A histidine in a surface loop, with aromatic side chains of the binder gathered against it, marked this site on the phosphomannose isomerase type II C-terminal cupin domain from a Candidatus Woesearchaeota archaeon. The binder was a 116-residue nanobody, numbered here sequentially along its chain. None of these binders was made or tested, and all structures and binding effects were computed.

Target sequence: MKNQDFYSEKRPWGGYTLFADNEQCSVKILEVSGQLSLQSHNYREESWYVVSGKVEVLLGPVFADLDEIKKNLETVELNVGENIFIPVKHIHTMKNLGEKSALILEVSKGEYKEDDIIRYEDIYGRVK

Starting nanobody: EVQLVESGGGQVETGGSLRLSCQASGSISDMYMMAWFRQRPGKEREFVATIFRKRSGTTYGSSVKGRFTISRDNAKSTVYLQMNSLKPEDTAVYYCYALYKGSGSWGQGTQVTVSS

The predicted pose of the binder on its target:
């Protein structure tokens, strides 16, 4: 029973299990059944590797105007064994493309500060 | 797999300018983003600048914003980093990165040395 020794948390889009969290990095497995919020990080960078399933990643530059953000998002489809690197100050989100949840290895590095995450919105209108 | 070759590095005095080039082995019009990173002596690799395929959107690291400009020329399959007002702290190996079909490719790097 793998999760009994690790912290897990549920989210509207699925959830995650935390495997490491120290000054060098954090390591999580994300279970993605839906779509994450549209967000950026001021201080942290992330790598996402597809352990199983299939996801669509939206990635783009930061703008003040949400409509401009949406117009400039690249759409990147990731299959098993593929990865994406998300630098600091990049808009990103991920959604599941399969019938079963996707499992995503997330490694993140950088400073853990209170204003690190900026959440812009659910770009598909699923948060009211 | 896309191969990336950086060039244009060298030695320059504080306050000077250099222009780095990153030439890709194939068309860059299909790459979602291309970026520059650098590794300063004794430090981990850090983000410098990104240019996206869509509308040539850009994002910069805070230590270089206002001094560095990323640009691209799709016809030449090349991404540039114009570095102005160079400081000794900009001394690093500079790496090009390209994101293509959910995978990334790194260049071998080019050395920039800024002397006082």
């Amino acid at each position: 029973m793998k999760n009994q020794d690790f912290y897990s948390e549920k989210r509207p889009w699925g959830g995650y299990t935390l495997f490491a969290d120290n000054e060098q990095c954090s390591v999580k497995i994300l279970e993605v059944s839906g779509q994450l919020s549209l967000q950026s990080h001021n201080y942290r960078e992330e790598s996402w590797y597809v352990v199983s399933g299939k996801v669509e990643v939206l990635l783009g530059p930061v703008f003040a105007d949400l409509d401009e953000i949406k117009k400039n998002l690249e759409t990147v489809e990731l299959n098993v064994g593929e990865n994406i690197f998300i630098p600091v100050k990049h808009i990103h989100t991920m959604k599941n493309l399969g019938e079963k949840s996707a499992l995503i290895l997330e490694v993140s590095k950088g400073e853990y500060k209170e204003d690190d995450i900026i959440r812009y919105e659910d770009i598909y209108g699923r948060v009211k | 797999e896309v191969q990336l070759v950086e060039s244009g590095g060298g030695q320059v005095e504080t306050g000077g300018s250099l222009r780095l080039s990153c030439q890709a082995s194939g068309s860059i019009s299909d790459m979602y983003m291309m970026a520059w990173f650098r590794q300063r002596p004794g430090k981990e690799r850090e983000f410098v600048a990104t240019i996206f395929r869509k509308r040539s959107g850009t994002t910069y690291g805070s230590s270089v914003k206002g001094r560095f400009t990323i640009s691209r020329d799709n016809a030449k399959s090349t991404v540039y980093l114009q570095m102005n007002s160079l400081k000794p702290e900009d001394t690093a190996v500079y790496y090009c990165y390209a994101l293509y079909k959910g995978s990334g490719s790194w260049g071998q790097g080019t050395q920039v040395t800024v002397s006082s």

The histidine was the target's H90, contacted by the binder's F47, T50, F52 and T59. CDR1 and CDR2 lay against the target strand carrying E74, CDR2 also reached a helix bearing E68, K71 and N72, and CDR3 met the strand around N83. Each candidate was made from the parent sequence, meaning the best design up to then, and compared with it.

The first candidate was Y32F+R55S. In CDR1, Y32 had rested against the target's E74 and V76, while R55 in CDR2 had formed a salt bridge with E68 and touched K71. Binding by this variant was predicted to trail that of the parent sequence. F32 kept the tyrosine's contacts, whereas S55 reached only N72. The lost charge pair was the likelier cause, although the substitutions were not separated.

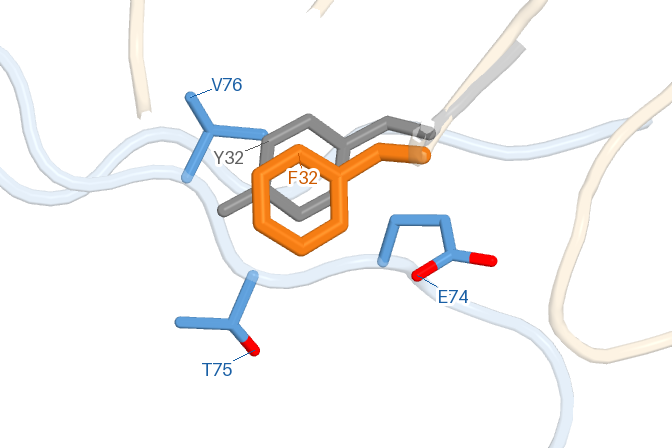
Y32F beside target E74, T75 and V76, with the old side chain in gray, the new one in orange and target residues in blue. Each close-up shows one of several predicted models, with close polar atoms joined by dashes; the discussion ignores those that don't recur across predictions.

G57D added a side chain to a CDR2 glycine that had only grazed the target's P61. The prediction marked it as probably a worse binder. D57 lay against P61, and the binder's R55 stopped packing on the target's K71 while their positive charges sat close together. A carboxylate may have been a poor partner for the nonpolar proline ring, or the loop may have needed glycine's flexibility.

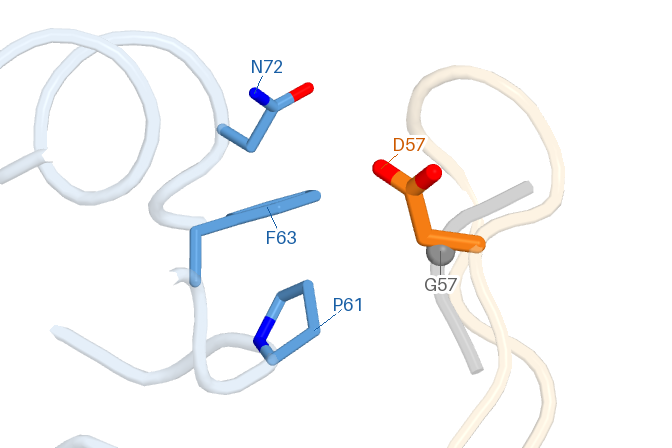
G57D with target P61, F63 and N72.

F52W enlarged the CDR2 ring that had covered the target's L59, G60, P61 and H90. Predicted binding of the target deteriorated after this substitution. W52 kept L59 and G60 and reached E74, but left P61 and H90. The binder's M33 also came away from P87, and R55 from K71, suggesting that the bulkier ring had shifted the whole fit.

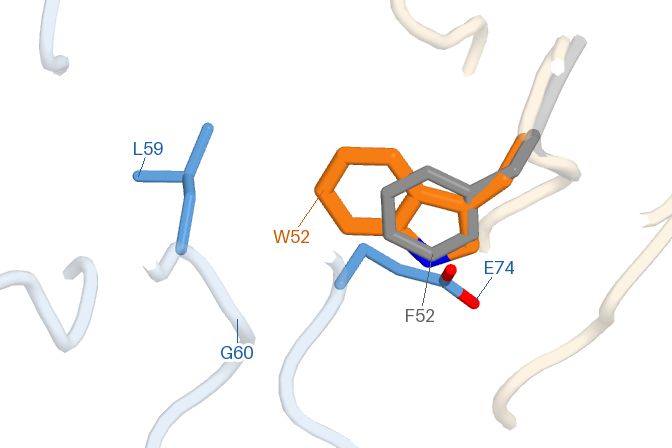
F52W with target L59, G60 and E74, the old binder laid onto the new pose.

In CDR3, S103V replaced a serine that had been at the margin of the target's N83. This variant's modelled binding fell short of the parent's. V103 found no lasting contact, and the distant bridge from the binder's R55 to E68 disappeared. The local contacts did not explain that loss.

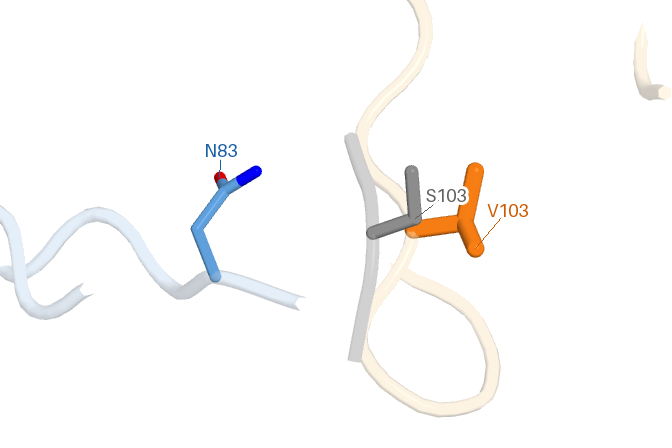
S103V near target N83.

T59D put a negative charge in CDR2 where threonine had leaned on the target's K89 and H90. It was judged likely to be a much worse binder. No reliable pose emerged, so there were no new contacts to read. Despite the nearby lysine, the cost of stripping water from a carboxylate may have been too high at this close-fitting spot.

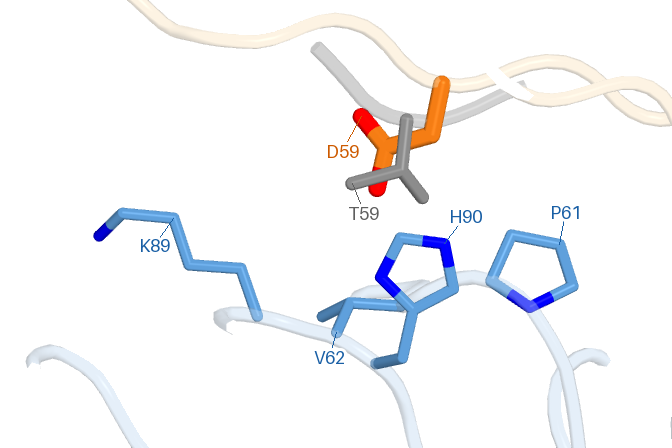
T59D with target P61, V62, K89 and H90.

G102A added a methyl group to a CDR3 glycine whose backbone had hydrogen-bonded to that of the target's N83. Computed binding improved. A102 packed against E82 and no longer made the backbone bond, while the binder's M33 gained contact with H90. A slight reseating of the nanobody may have mattered as much as the methyl itself. G102A was carried forward into the parent sequence.

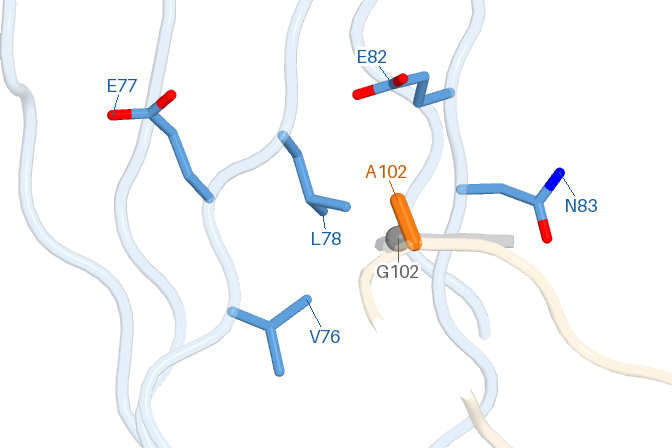
G102A among target V76, E77, L78, E82 and N83.

R53P+L99M altered both CDR2 and CDR3. R53 had lain along the target's E74 and formed a salt bridge with it, and L99 had touched I84. Binding by this variant was predicted to lag far behind that of the parent sequence, and the complex could not be modelled with confidence. Proline removed the charge and constrained the backbone, which made it the more obvious suspect, but a contribution from M99 could not be excluded.

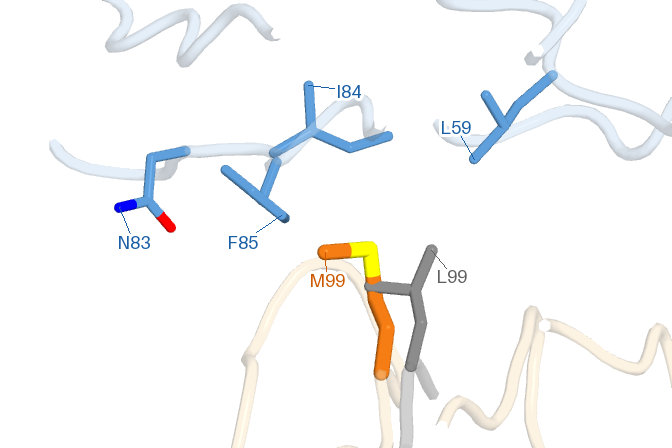
L99M with target L59, N83, I84 and F85.

The next candidate was K54H+Y97W. K54 in CDR2 had run along the target's N72, L73 and E74, hydrogen-bonding to the L73 backbone and, through its own backbone, to E74. Y97 in CDR3 had by then only brushed F85. The pair was rated as probably a far weaker binder, with no dependable pose. Histidine may have lacked lysine's reach and charge, or tryptophan may have crowded the area near F85.

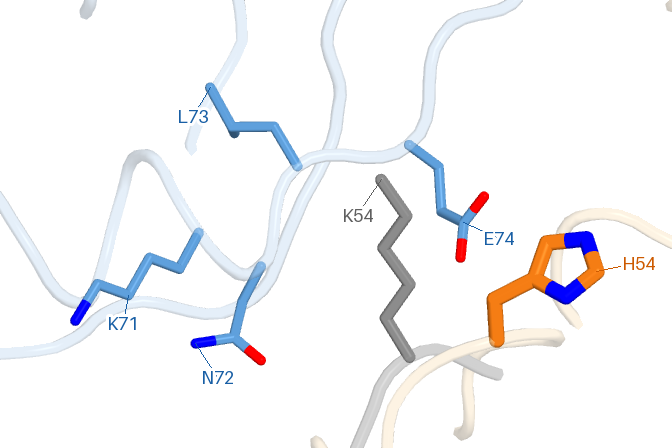
K54H with target K71, N72, L73 and E74.

K54R+R55Y changed the same lysine together with its neighbor, which had bridged to the target's E68 and touched N72. Predicted binding deteriorated sharply. R54 formed a salt bridge with E74 but lacked the lysine's hydrogen bonds, Y55 retained only N72, and the binder's M33 lost H90. Another charge at E74 apparently could not make up for those losses, though neither substitution could be blamed alone.

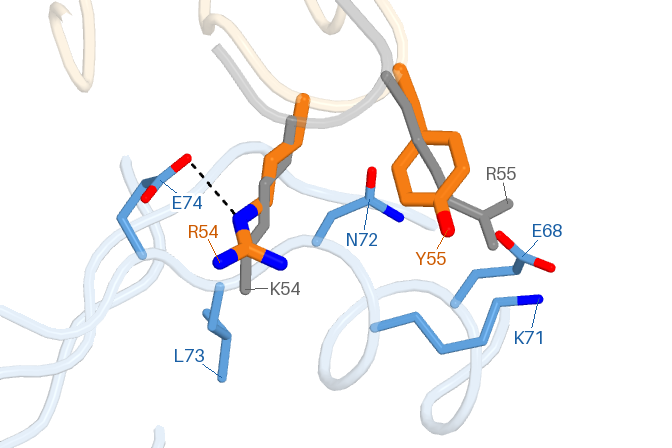
K54R+R55Y with target E68, K71, N72, L73 and E74.

Y32D+F52N exchanged two aromatic residues for small polar ones. Y32 had contacted the target's E74 and V76, and F52 the patch formed by L59, G60, P61 and H90. The variant's computed binding ranked far below the parent's, and its placement on the target was uncertain. Aspartate could have repelled E74, and asparagine could have left the largely nonpolar patch poorly covered.

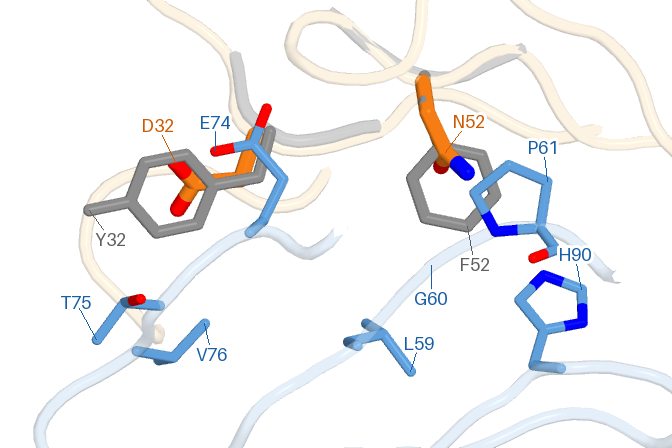
Y32D+F52N laid onto the earlier design's pose, with target L59, G60, P61, E74, T75, V76 and H90.

F52W was then tried in the parent sequence carrying A102, where F52 had still occupied that same patch. The prediction identified a probably much worse binder. This time W52 kept all of phenylalanine's partners and added E74, but the binder's M33 lost L59 and H90, and K54 no longer packed against L73. The larger ring seemed to have gained its own contacts at its neighbors' expense.

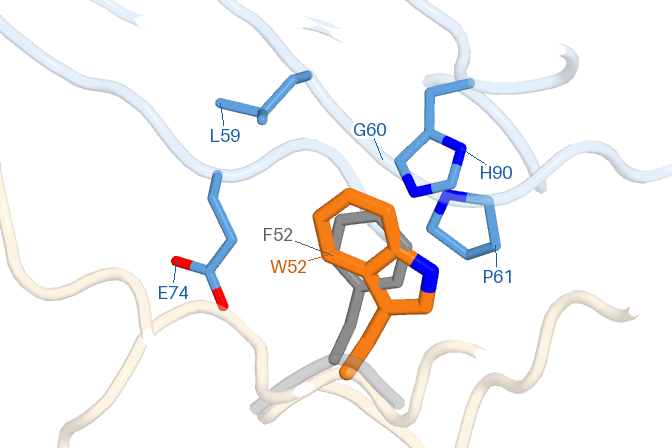
F52W with target L59, G60, P61, E74 and H90.

F52Q+R55L removed both the ring next to the target's H90 and the arginine that had met E68 and N72. Modelled binding dropped steeply, and no trustworthy pose was found. Glutamine offered little nonpolar surface and leucine could not pair with a glutamate, so either substitution might have been responsible.

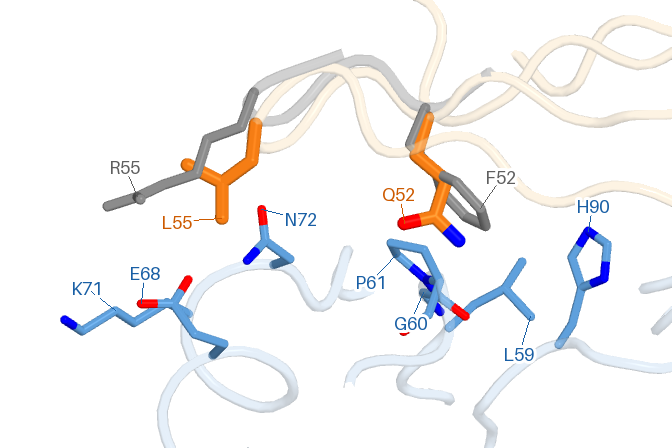
F52Q+R55L laid onto the earlier design's pose, with target L59, G60, P61, E68, K71, N72 and H90.

S56G+G104Q changed a CDR2 serine and a CDR3 glycine, neither of which had been in steady contact with the target. Binding by this variant was predicted to surpass that of the parent sequence. G56 remained out of contact, while Q104 hydrogen-bonded to the backbone of the target's N83 and F85 and to the N83 side chain. Meanwhile the binder's K54 lost its packing on L73 and its backbone bond to E74, and L99 left I84. An amide that both donates and accepts hydrogen bonds suits an exposed strand edge, so Q104 was the plausible source of the gain, although it was never tried without G56. Both substitutions were kept.

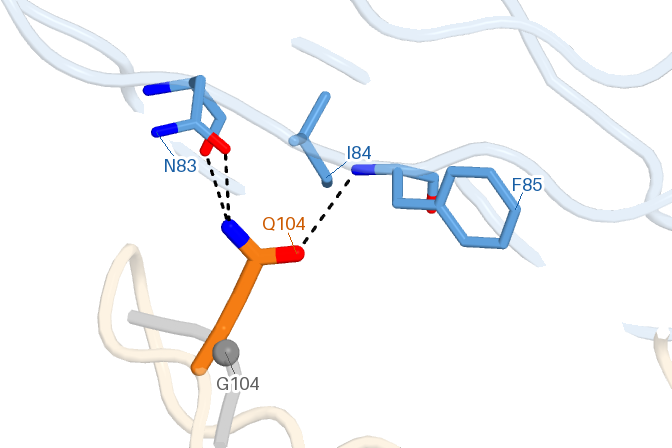
G104Q with target N83, I84 and F85.

A102V enlarged an alanine that now only skimmed the target's V76, E77, L78, E82 and N83. It was assessed as probably a neutral change for binding. V102 packed against E82, but the extra nonpolar bulk seemed to earn little beside a charged surface residue. The parent sequence kept alanine.

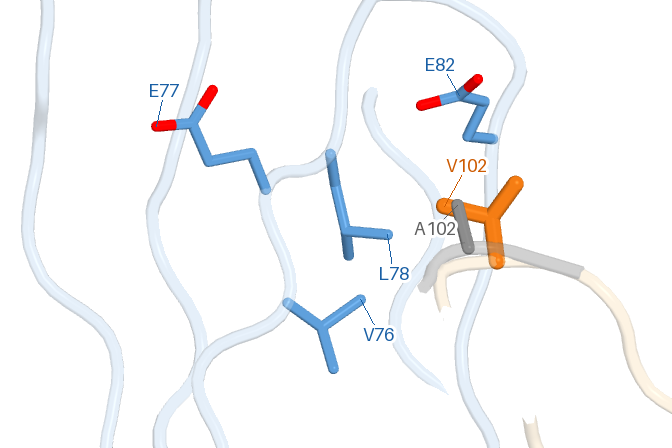
A102V with target V76, E77, L78 and E82.

A102G returned that lightly touching alanine to glycine. Predicted binding remained comparable. G102 only grazed the target's E82, and the binder's Q104 lost its bonds to the N83 and F85 backbone. In exchange, the backbones of R53 and K54 bonded to E74, and T59 packed against H90. These shifts may have cancelled out, and alanine's earlier advantage evidently depended on the surrounding sequence. A102 was retained.

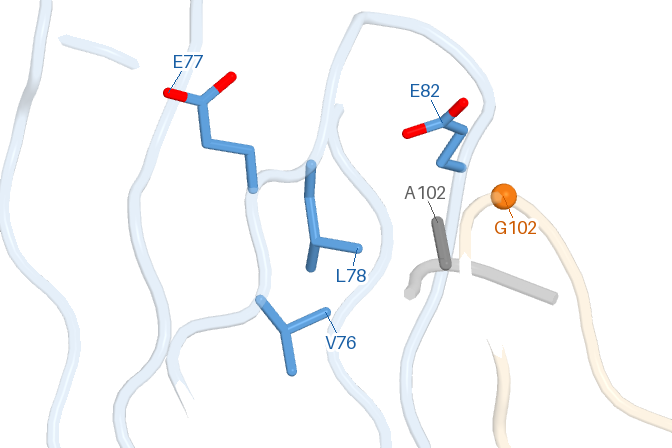
A102G with target V76, E77, L78 and E82.

Y32N placed a small neutral amide where the CDR1 tyrosine had lain against the target's E74 and V76. This variant's computed binding exceeded that of the parent sequence. N32 gave up V76 but hydrogen-bonded to E74 while still touching it. The backbones of the binder's R53 and K54 also bonded to E74, and K54 regained its packing on L73, although T50 stopped packing against H90. Asparagine could donate a hydrogen bond to the glutamate, unlike the phenylalanine or aspartate tried earlier, and its small size may have let CDR2 settle closer. Y32N joined the parent sequence.

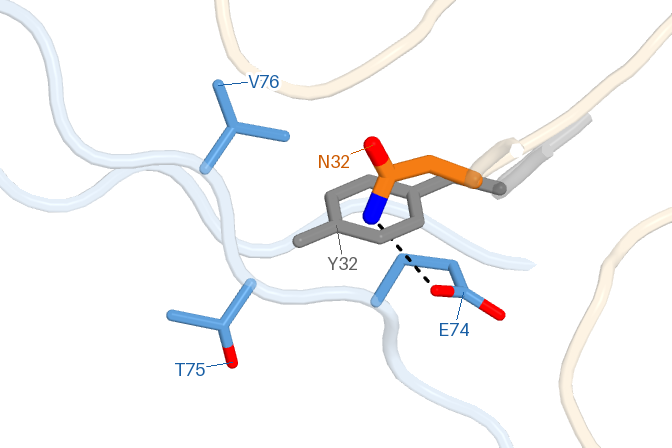
Y32N with target E74, T75 and V76.

F52L kept a nonpolar side chain in place of the ring that had spanned the target's L59, G60, P61 and H90. It was predicted to be a far poorer binder. L52 touched G60, P61 and E74 but missed L59 and H90. The binder's M33 lost H90, R55 lost N72, and T59 lost its bond to the K89 backbone, despite new packing of T50 against H90 and T59 against K89. Hydrophobicity alone appeared insufficient without the flat shape and span of phenylalanine.

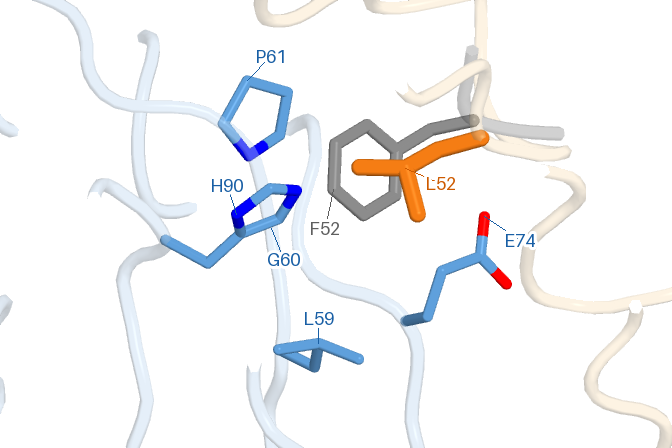
F52L with target L59, G60, P61, E74 and H90.

The best design overall was Y32N+S56G+G102A+G104Q, which had a confidently modelled interface and was predicted to bind far better than the starting nanobody.

Its sequence: EVQLVESGGGQVETGGSLRLSCQASGSISDMNMMAWFRQRPGKEREFVATIFRKRGGTTYGSSVKGRFTISRDNAKSTVYLQMNSLKPEDTAVYYCYALYKASQSWGQGTQVTVSS

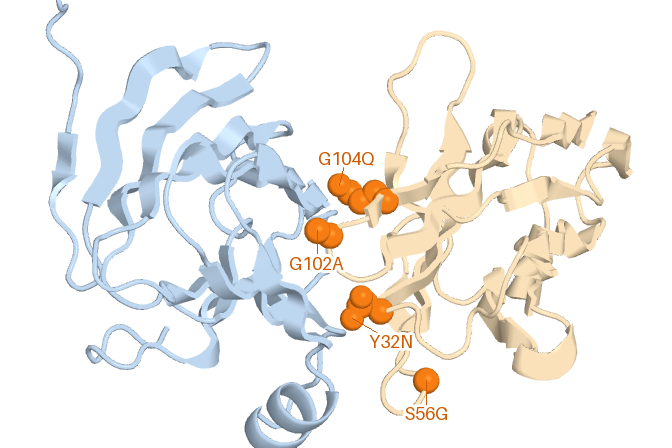
The whole final complex, with the target in pale blue, the binder in pale orange and side chains that differ from the start as orange spheres.

The predictions favored a binder that covered the target's L59, G60, P61 and H90 with phenylalanine at position 52, supported by M33, T50 and an uncharged T59. Around the target's E74 they favored a neutral hydrogen-bond donor, N32, alongside R53 and K54, with R55 reaching E68. The evidence for these basic residues came only from paired substitutions. At the target's N83 to F85 strand, the preferred design offered the amide of Q104, which came in together with G56, while position 102 accepted glycine, alanine or valine in that background. The framework residues F37 and F47 against the target's F85 to H90 stretch, and E44 paired with K109, were part of the interface but were never varied.

The changes that the predictions argued against were a larger, aliphatic or polar side chain at binder position 52, aspartate at 57 or 59, valine at 103, and combinations that disturbed the R53, K54 and R55 run in CDR2.